Fitting a nanobody to a Burkholderia multivorans transcriptional regulator

This site posed a problem of mixed chemistry. On the target, a transcriptional regulator from Burkholderia multivorans, short helices and their connecting loops placed greasy side chains beside polar groups and charges. A binder had to cover the hydrocarbon while offering partners to the polar atoms it took away from water.

Target sequence: MDILTYLSIRNTPQADFAKALGVSQGLVCQWIKKRRPVAADRCVSIERVTGGAVGRRDLRPDDWHLIWPELAEPAKEGA

Starting nanobody: QVQLVETGGGLVQAGGSLRLSCVASGGTDSILITGWFRQAPGKERDFVAGIRMSNGNTYYQDSVKGRFTISRDNAKNTVYLQMNSLKPEDTAVYYCKARVDPGEGSTYLEEVWGRGTLVTVSS

All structures and outcomes here were predicted by modelling, and none was tested in the laboratory. Residues are numbered sequentially along each chain, without an antibody numbering scheme.

At the start, the binder's Leu32 and Ile33 in CDR1, Arg52 and Tyr59 in CDR2, and framework Phe47 covered the target's first helix around Leu4, Thr5 and Ile9. Framework Phe37 and Trp113 lay against target Asn11, while CDR3 stretched from that helix across to target Lys33. Each candidate carried one or more swaps and was compared with the parent, the best design up to that point.

The first candidate combined Lys97Arg, Ser106Phe and Leu109Arg in CDR3, and it was predicted to bind more weakly. In the parent, Lys97 hydrogen-bonded to target Asn11, Ser106 grazed Cys29 and Lys33, and Leu109 rested on Ile32. A charge at that greasy contact may have been costly, but the complex could not be modelled reliably and no swap was isolated.

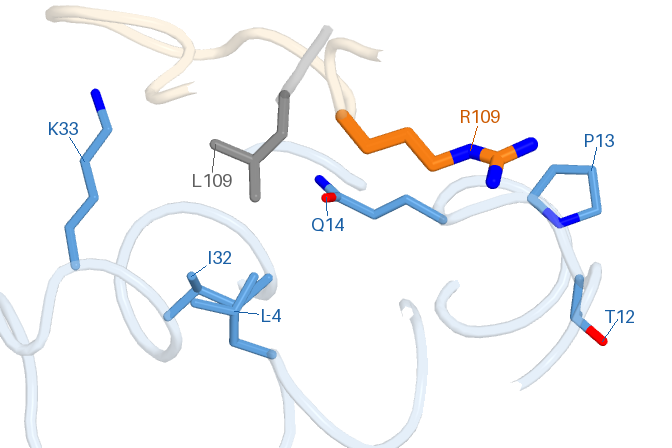
Leu109Arg near target Gln14, Ile32 and Lys33, with the old side chain gray, the new one orange and target residues blue, as in all close-ups. In every panel, a dashed line is a polar contact in that particular model; the description keeps to bonds found in a majority of the models.

Leu32Asn, Asp101Tyr and Ser106Ala together scored below the parent. They put an amide where CDR1 had covered target Leu4 and removed the acid through which CDR3 formed a salt bridge with Lys33. Either change could have mattered, and the binder's placement was too uncertain to tell.

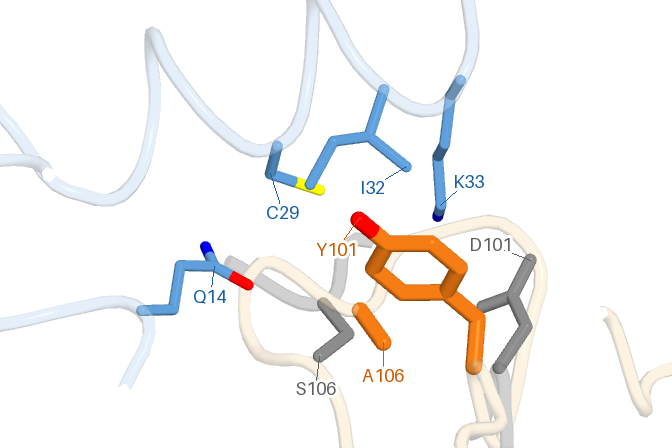
Asp101Tyr and Ser106Ala near target Cys29, Ile32 and Lys33.

Gly103Asp, in CDR3, left predicted binding about the same. Both residues hydrogen-bonded to target Lys33 through their backbone, so the added acid brought no contact of its own. Neighboring binder Glu104 gained a backbone hydrogen bond to target Arg35, without evident benefit, and the parent was kept.

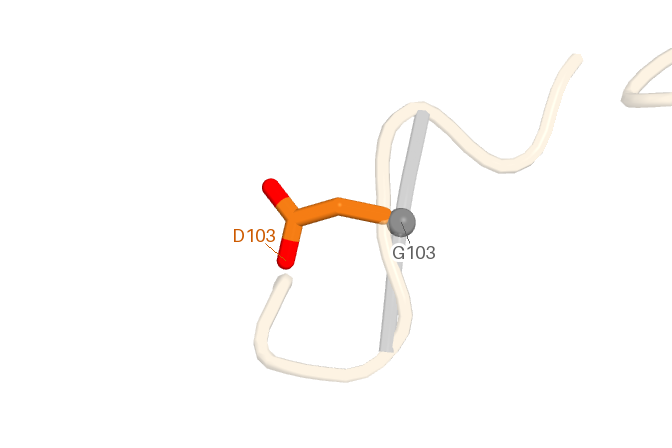
Gly103Asp, with no target residue close enough to be drawn.

With Leu32Tyr, Gly103Glu and Leu109Gln, the nanobody was a poorer predicted binder. No trustworthy complex emerged. Since position 103 had already tolerated an acid, suspicion fell more on the two lost leucines, which had supplied nonpolar cover for target Leu4 and Ile32.

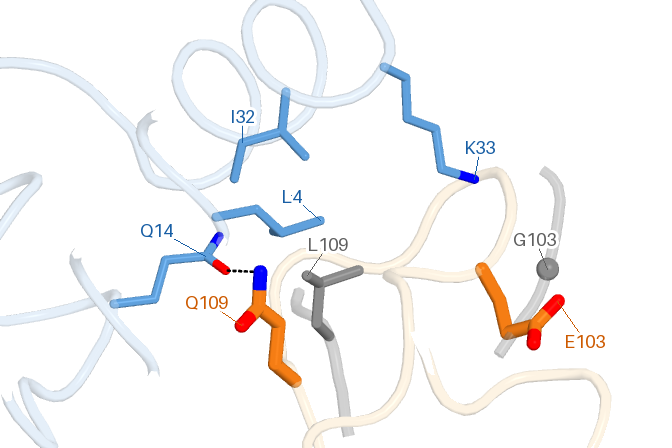
Leu109Gln and Gly103Glu near target Leu4, Gln14, Ile32 and Lys33.

Tyr108Met scored level with the parent and was not retained. The CDR3 tyrosine had only brushed target Gln14, Gln25 and Cys29, whereas the flexible methionine settled against Gln25. Packing on a polar side chain at the margin of the site apparently earned little.

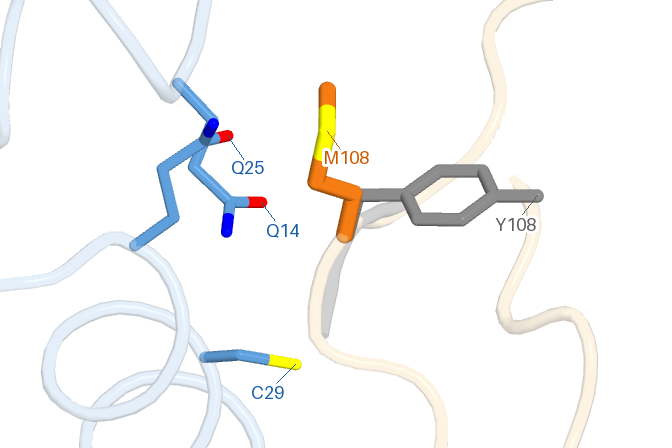
Tyr108Met beside target Gln14, Gln25 and Cys29.

Predicted binding was weaker after Leu32Ile and Ser106Ala, and the binder had no well-defined placement. Isoleucine is as greasy as leucine but branches closer to the backbone, which might have spoiled the fit against target Leu4. The lost hydroxyl of binder Ser106, near target Lys33, remained another possible cause.

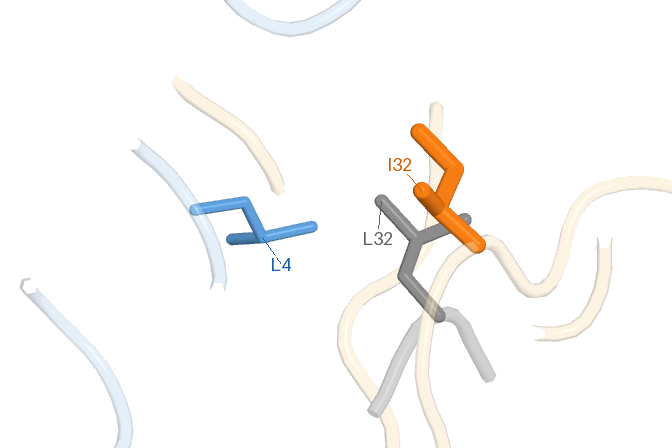
Leu32Ile beside target Leu4.

The trio Lys97Arg, Asp101Arg and Ser106Asp made little difference to predicted binding, so the parent stayed. Arg97 bonded to the backbone of target Ser8 in place of Asn11, Arg101 made no lasting contact, and Asp106 only skimmed Cys29 and Lys33. Elsewhere, binder Pro102 gained packing on target Cys29 and Lys33 and binder Arg52 bonded to Thr5, while some packing on target Leu4 and Leu7 disappeared. The salt bridge was therefore dispensable in this combination, perhaps because the new contacts compensated.

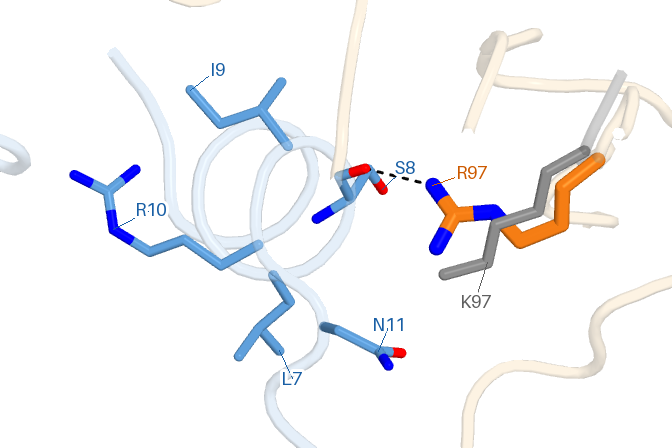
Lys97Arg near target Leu7, Ser8, Ile9 and Asn11.

A candidate bearing Leu32Val, Lys97Arg and Tyr108Trp scored below the parent. Arg97 had just been tolerated in other company, and Tyr108 had made only glancing contacts. That pointed tentatively to valine being too short to cover target Leu4, although there was no dependable structure to check.

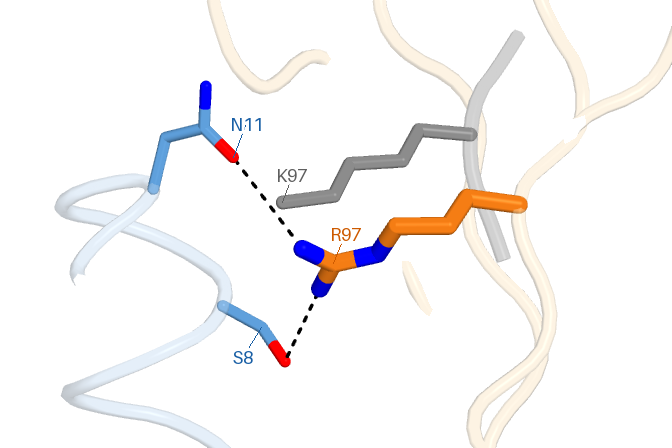
Lys97Arg near target Ser8 and Asn11.

Tyr108Glu was expected neither to help nor to hurt, and it was set aside. The glutamate hydrogen-bonded to target Gln25 and binder Ser106 gained a bond to Lys33, while binder Arg99 lost its packing on Ser8. Exposed hydrogen bonds often add little because they replace equally good bonds to water.

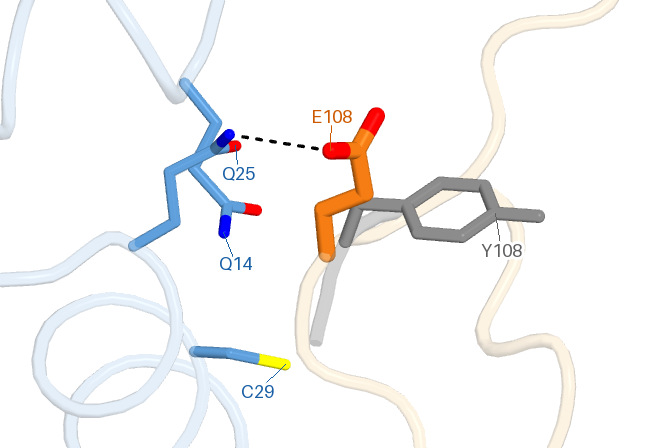
Tyr108Glu beside target Gln14, Gln25 and Cys29.

Combining Leu32Tyr, Tyr59Leu and Arg99Ala gave a poorer predicted binder with no settled position on the target. Binder Leu32 had covered target Leu4, and Tyr59 had covered Thr5 and Ile9. Arg99, in CDR3, had lain along Leu4, Leu7 and Ser8, bonding to Ser8 and the backbone of Leu7 and Thr12. Alanine could supply none of those bonds, but all three swaps disturbed the same helix and shared the suspicion.

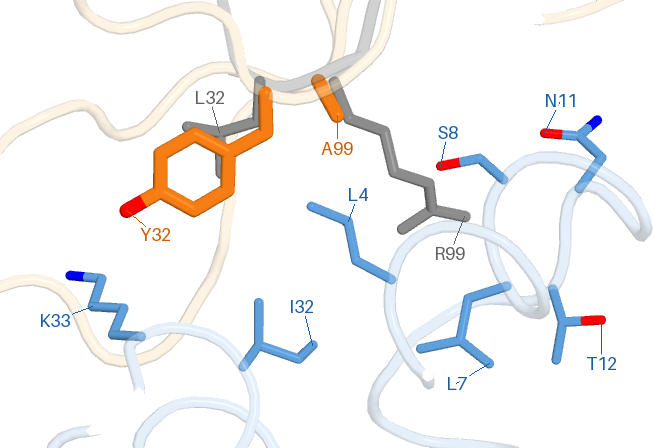
Arg99Ala and Leu32Tyr near target Leu4, Leu7, Ser8 and Thr12.

On its own, Asp101Gln was predicted to bind more weakly, and its complex was poorly defined. A neutral amide could not reproduce the salt bridge to target Lys33. Unlike the earlier Arg101 candidate, this one had no accompanying swaps, such as an acid at position 106, that might have offset the loss.

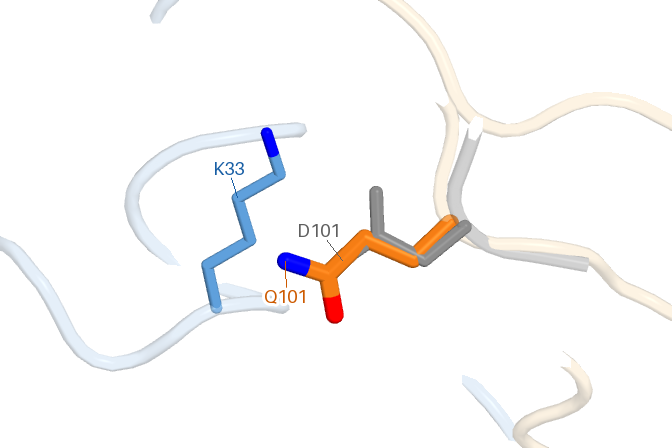
Asp101Gln beside target Lys33.

Glu104Pro with Tyr108Trp scored about the same as the parent, and neither swap was kept. Where Glu104 had only approached target Lys33 and Arg35, proline made a backbone hydrogen bond to Arg35. Tryptophan leaned on target Gln25, as methionine had. These CDR3 positions seemed permissive, with little reward for extra contact.

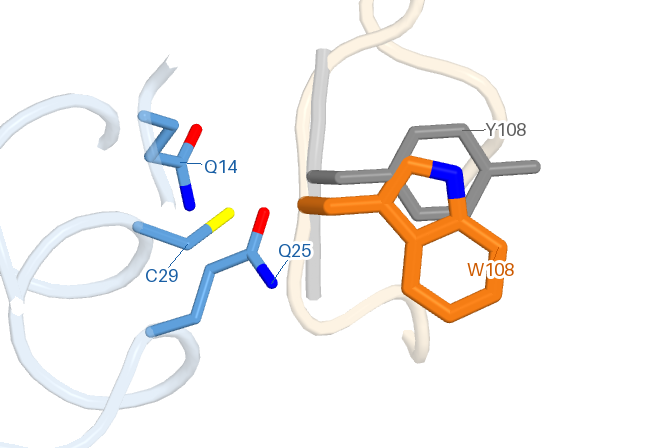
Tyr108Trp beside target Gln14, Gln25 and Cys29.

The pairing of Arg52Tyr and Arg99Asp was expected to hurt binding. It removed the salt bridge from binder Arg52 to target Asp2, along with the long side chain that had reached the backbone of target Leu7 and Thr12. Leaving that backbone without a partner was a plausible cost, though the new complex was too uncertain to separate the swaps.

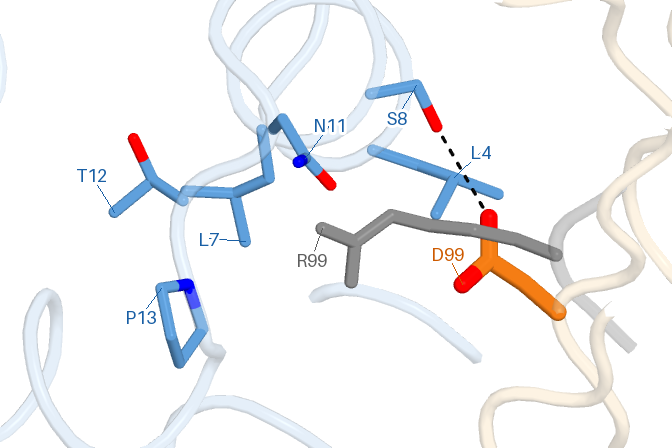
Arg99Asp near target Leu4, Leu7, Ser8 and Thr12.

Ile33Gln and Ser106Tyr also weakened predicted binding, leaving no convincing arrangement of the two proteins. Binder Ile33 had nestled against target Leu4, Thr5 and Ser8, where a polar amide might have fitted poorly. Alternatively, tyrosine could have crowded the space near target Cys29 and Lys33.

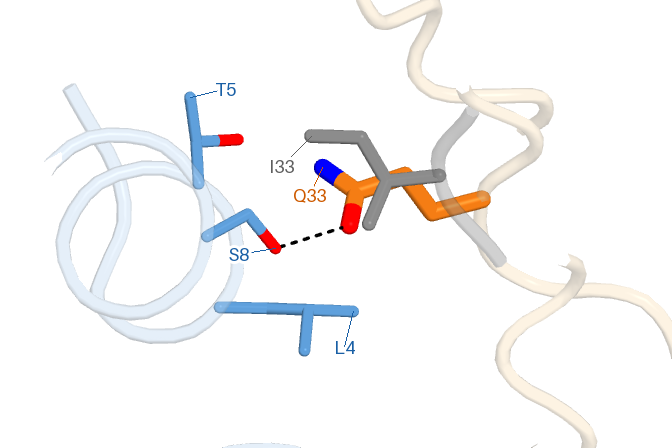
Ile33Gln beside target Leu4, Thr5 and Ser8.

Asp101Glu scored below the parent. It preserved the charge facing target Lys33 and added just one methylene group, yet no reliable complex was found. With the rest of CDR3 unchanged, charge alone was evidently insufficient, and aspartate's shorter reach or its influence on loop shape may have mattered.

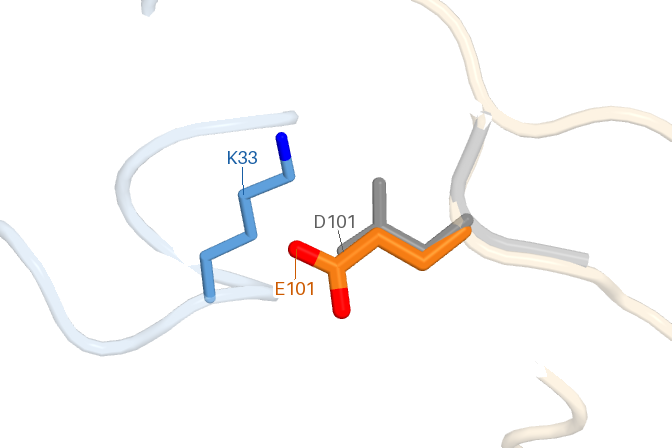
Asp101Glu beside target Lys33.

Arg52Leu was predicted to bind more tightly and became the new parent. The CDR2 arginine had paired with target Asp2 and touched Leu4, whereas leucine kept only the contact with Leu4. An exposed salt bridge can be worth little once the cost of displacing water is paid, so a compact nonpolar residue may have suited this edge better.

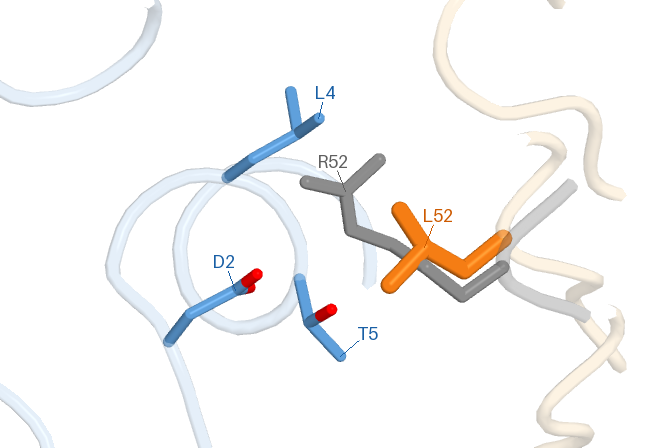
Arg52Leu near target Asp2, Leu4 and Thr5.

Adding Lys97Asn, Asp101Lys and Gly105Ser to that parent made predicted binding much weaker. The swaps shortened the side chain that reached target Asn11, put a positive charge opposite Lys33, and replaced a flexible glycine that had no stable contact. Repulsion may have contributed, but Arg101 had been tolerated in another combination, and no credible structure was available to assign blame.

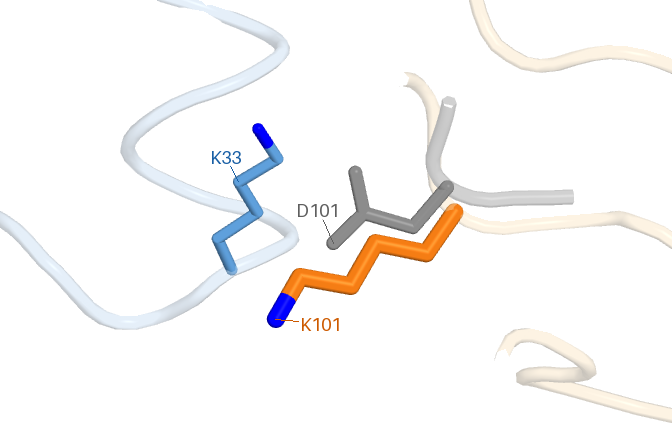
Asp101Lys beside target Lys33.

Glu104Pro and Leu109Ile together scored above the parent, and both were carried forward. Pro104 again made a backbone hydrogen bond to target Arg35. Ile109 kept the backbone bond to Gln14 and the packing on target Ile32, and also touched Lys33, while binder Leu52 lost contact with Leu4. Proline's earlier neutral showing hinted at a role for isoleucine, but the parent and partner swap had differed, so the credit stayed with the pair.

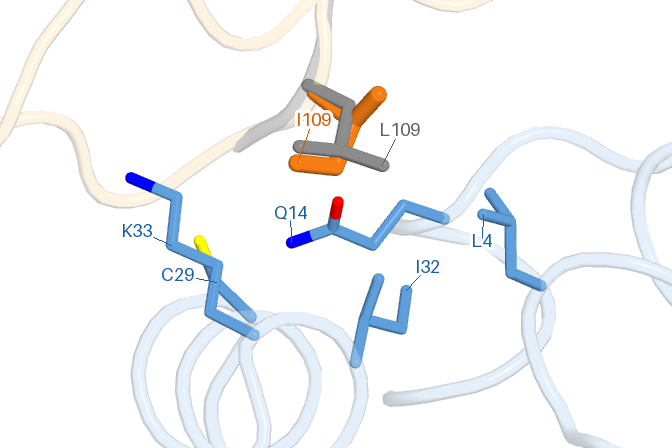
Leu109Ile near target Leu4, Gln14, Ile32 and Lys33.

Arg99Asp, Gly105Tyr and Glu111Arg, all in CDR3, produced a better predicted binder and were adopted. Asp99 retained only a hydrogen bond to target Ser8, and Tyr105 found no stable contact. Glu111 had merely skirted the target loop from Asn11 to Gln14, but Arg111 packed on Asn11 and bonded to its side chain and to the backbone of Leu7, Asn11 and Thr12. Binder Lys97 switched from target Asn11 to Ser8, binder Thr107 gained a backbone bond to Gln25, and binder Ile33 lost its packing on Ser8. Arg111 appeared to inherit the backbone-binding job of Arg99, which could explain why Asp99 was acceptable here, although none of the swaps was tested alone.

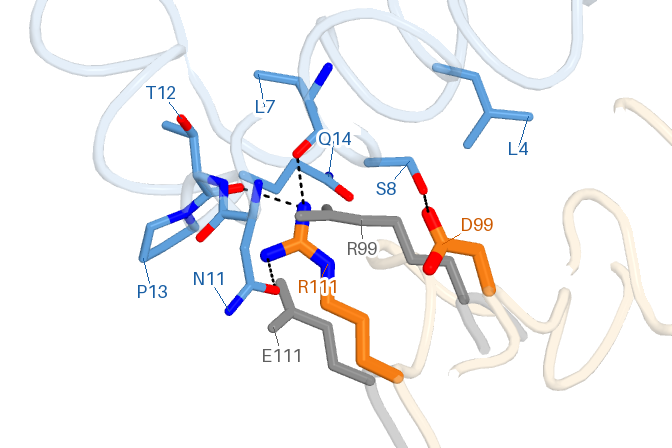
Arg99Asp and Glu111Arg near target Leu7, Ser8, Asn11 and Thr12.

That candidate was the best overall, carrying Arg52Leu, Arg99Asp, Glu104Pro, Gly105Tyr, Leu109Ile and Glu111Arg. It was predicted to bind much more tightly than the starting nanobody, with moderate confidence in the modelled interface.

Final nanobody: QVQLVETGGGLVQAGGSLRLSCVASGGTDSILITGWFRQAPGKERDFVAGILMSNGNTYYQDSVKGRFTISRDNAKNTVYLQMNSLKPEDTAVYYCKADVDPGPYSTYIERVWGRGTLVTVSS

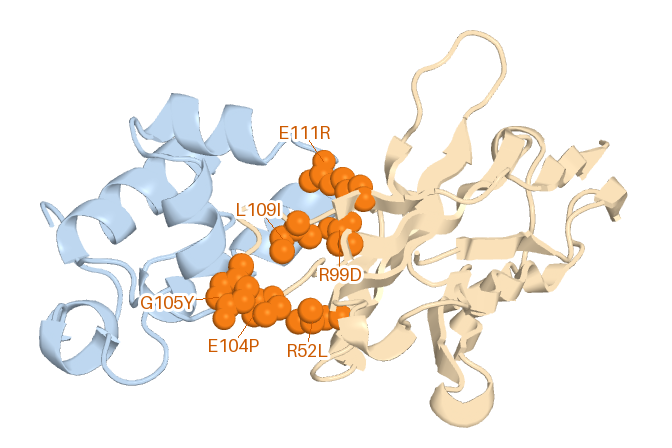
The whole final complex, with the target pale blue, the binder pale orange and side chains that differ from the start shown as orange spheres.

The predictions favored nonpolar cover for target Leu4, Thr5, Ile9 and Ile32, supplied by binder Leu32, Ile33, Phe47, Tyr59 and Ile109. They also favored an arginine that could reach the backbone of target Leu7 and Thr12, from position 99 initially and from 111 in the best design, where Lys97 and Asp99 bonded to target Ser8 and Phe37 lay against Asn11. Target Lys33 was well served by the short acid Asp101 and the small polar Ser106, with CDR3 backbone bonds securing Gln14, Gln25, Lys33 and Arg35. At binder position 52, leucine was preferred to an arginine paired with target Asp2.

The predictions argued against exchanging Asp101 alone for glutamine or glutamate. More tentatively, since these swaps always came with others, they discouraged replacing binder Leu32, putting polar side chains at 33 or 109, and removing Arg99 without another partner for the target backbone. New side chains at binder positions 103 and 108 were tolerated but offered no predicted gain.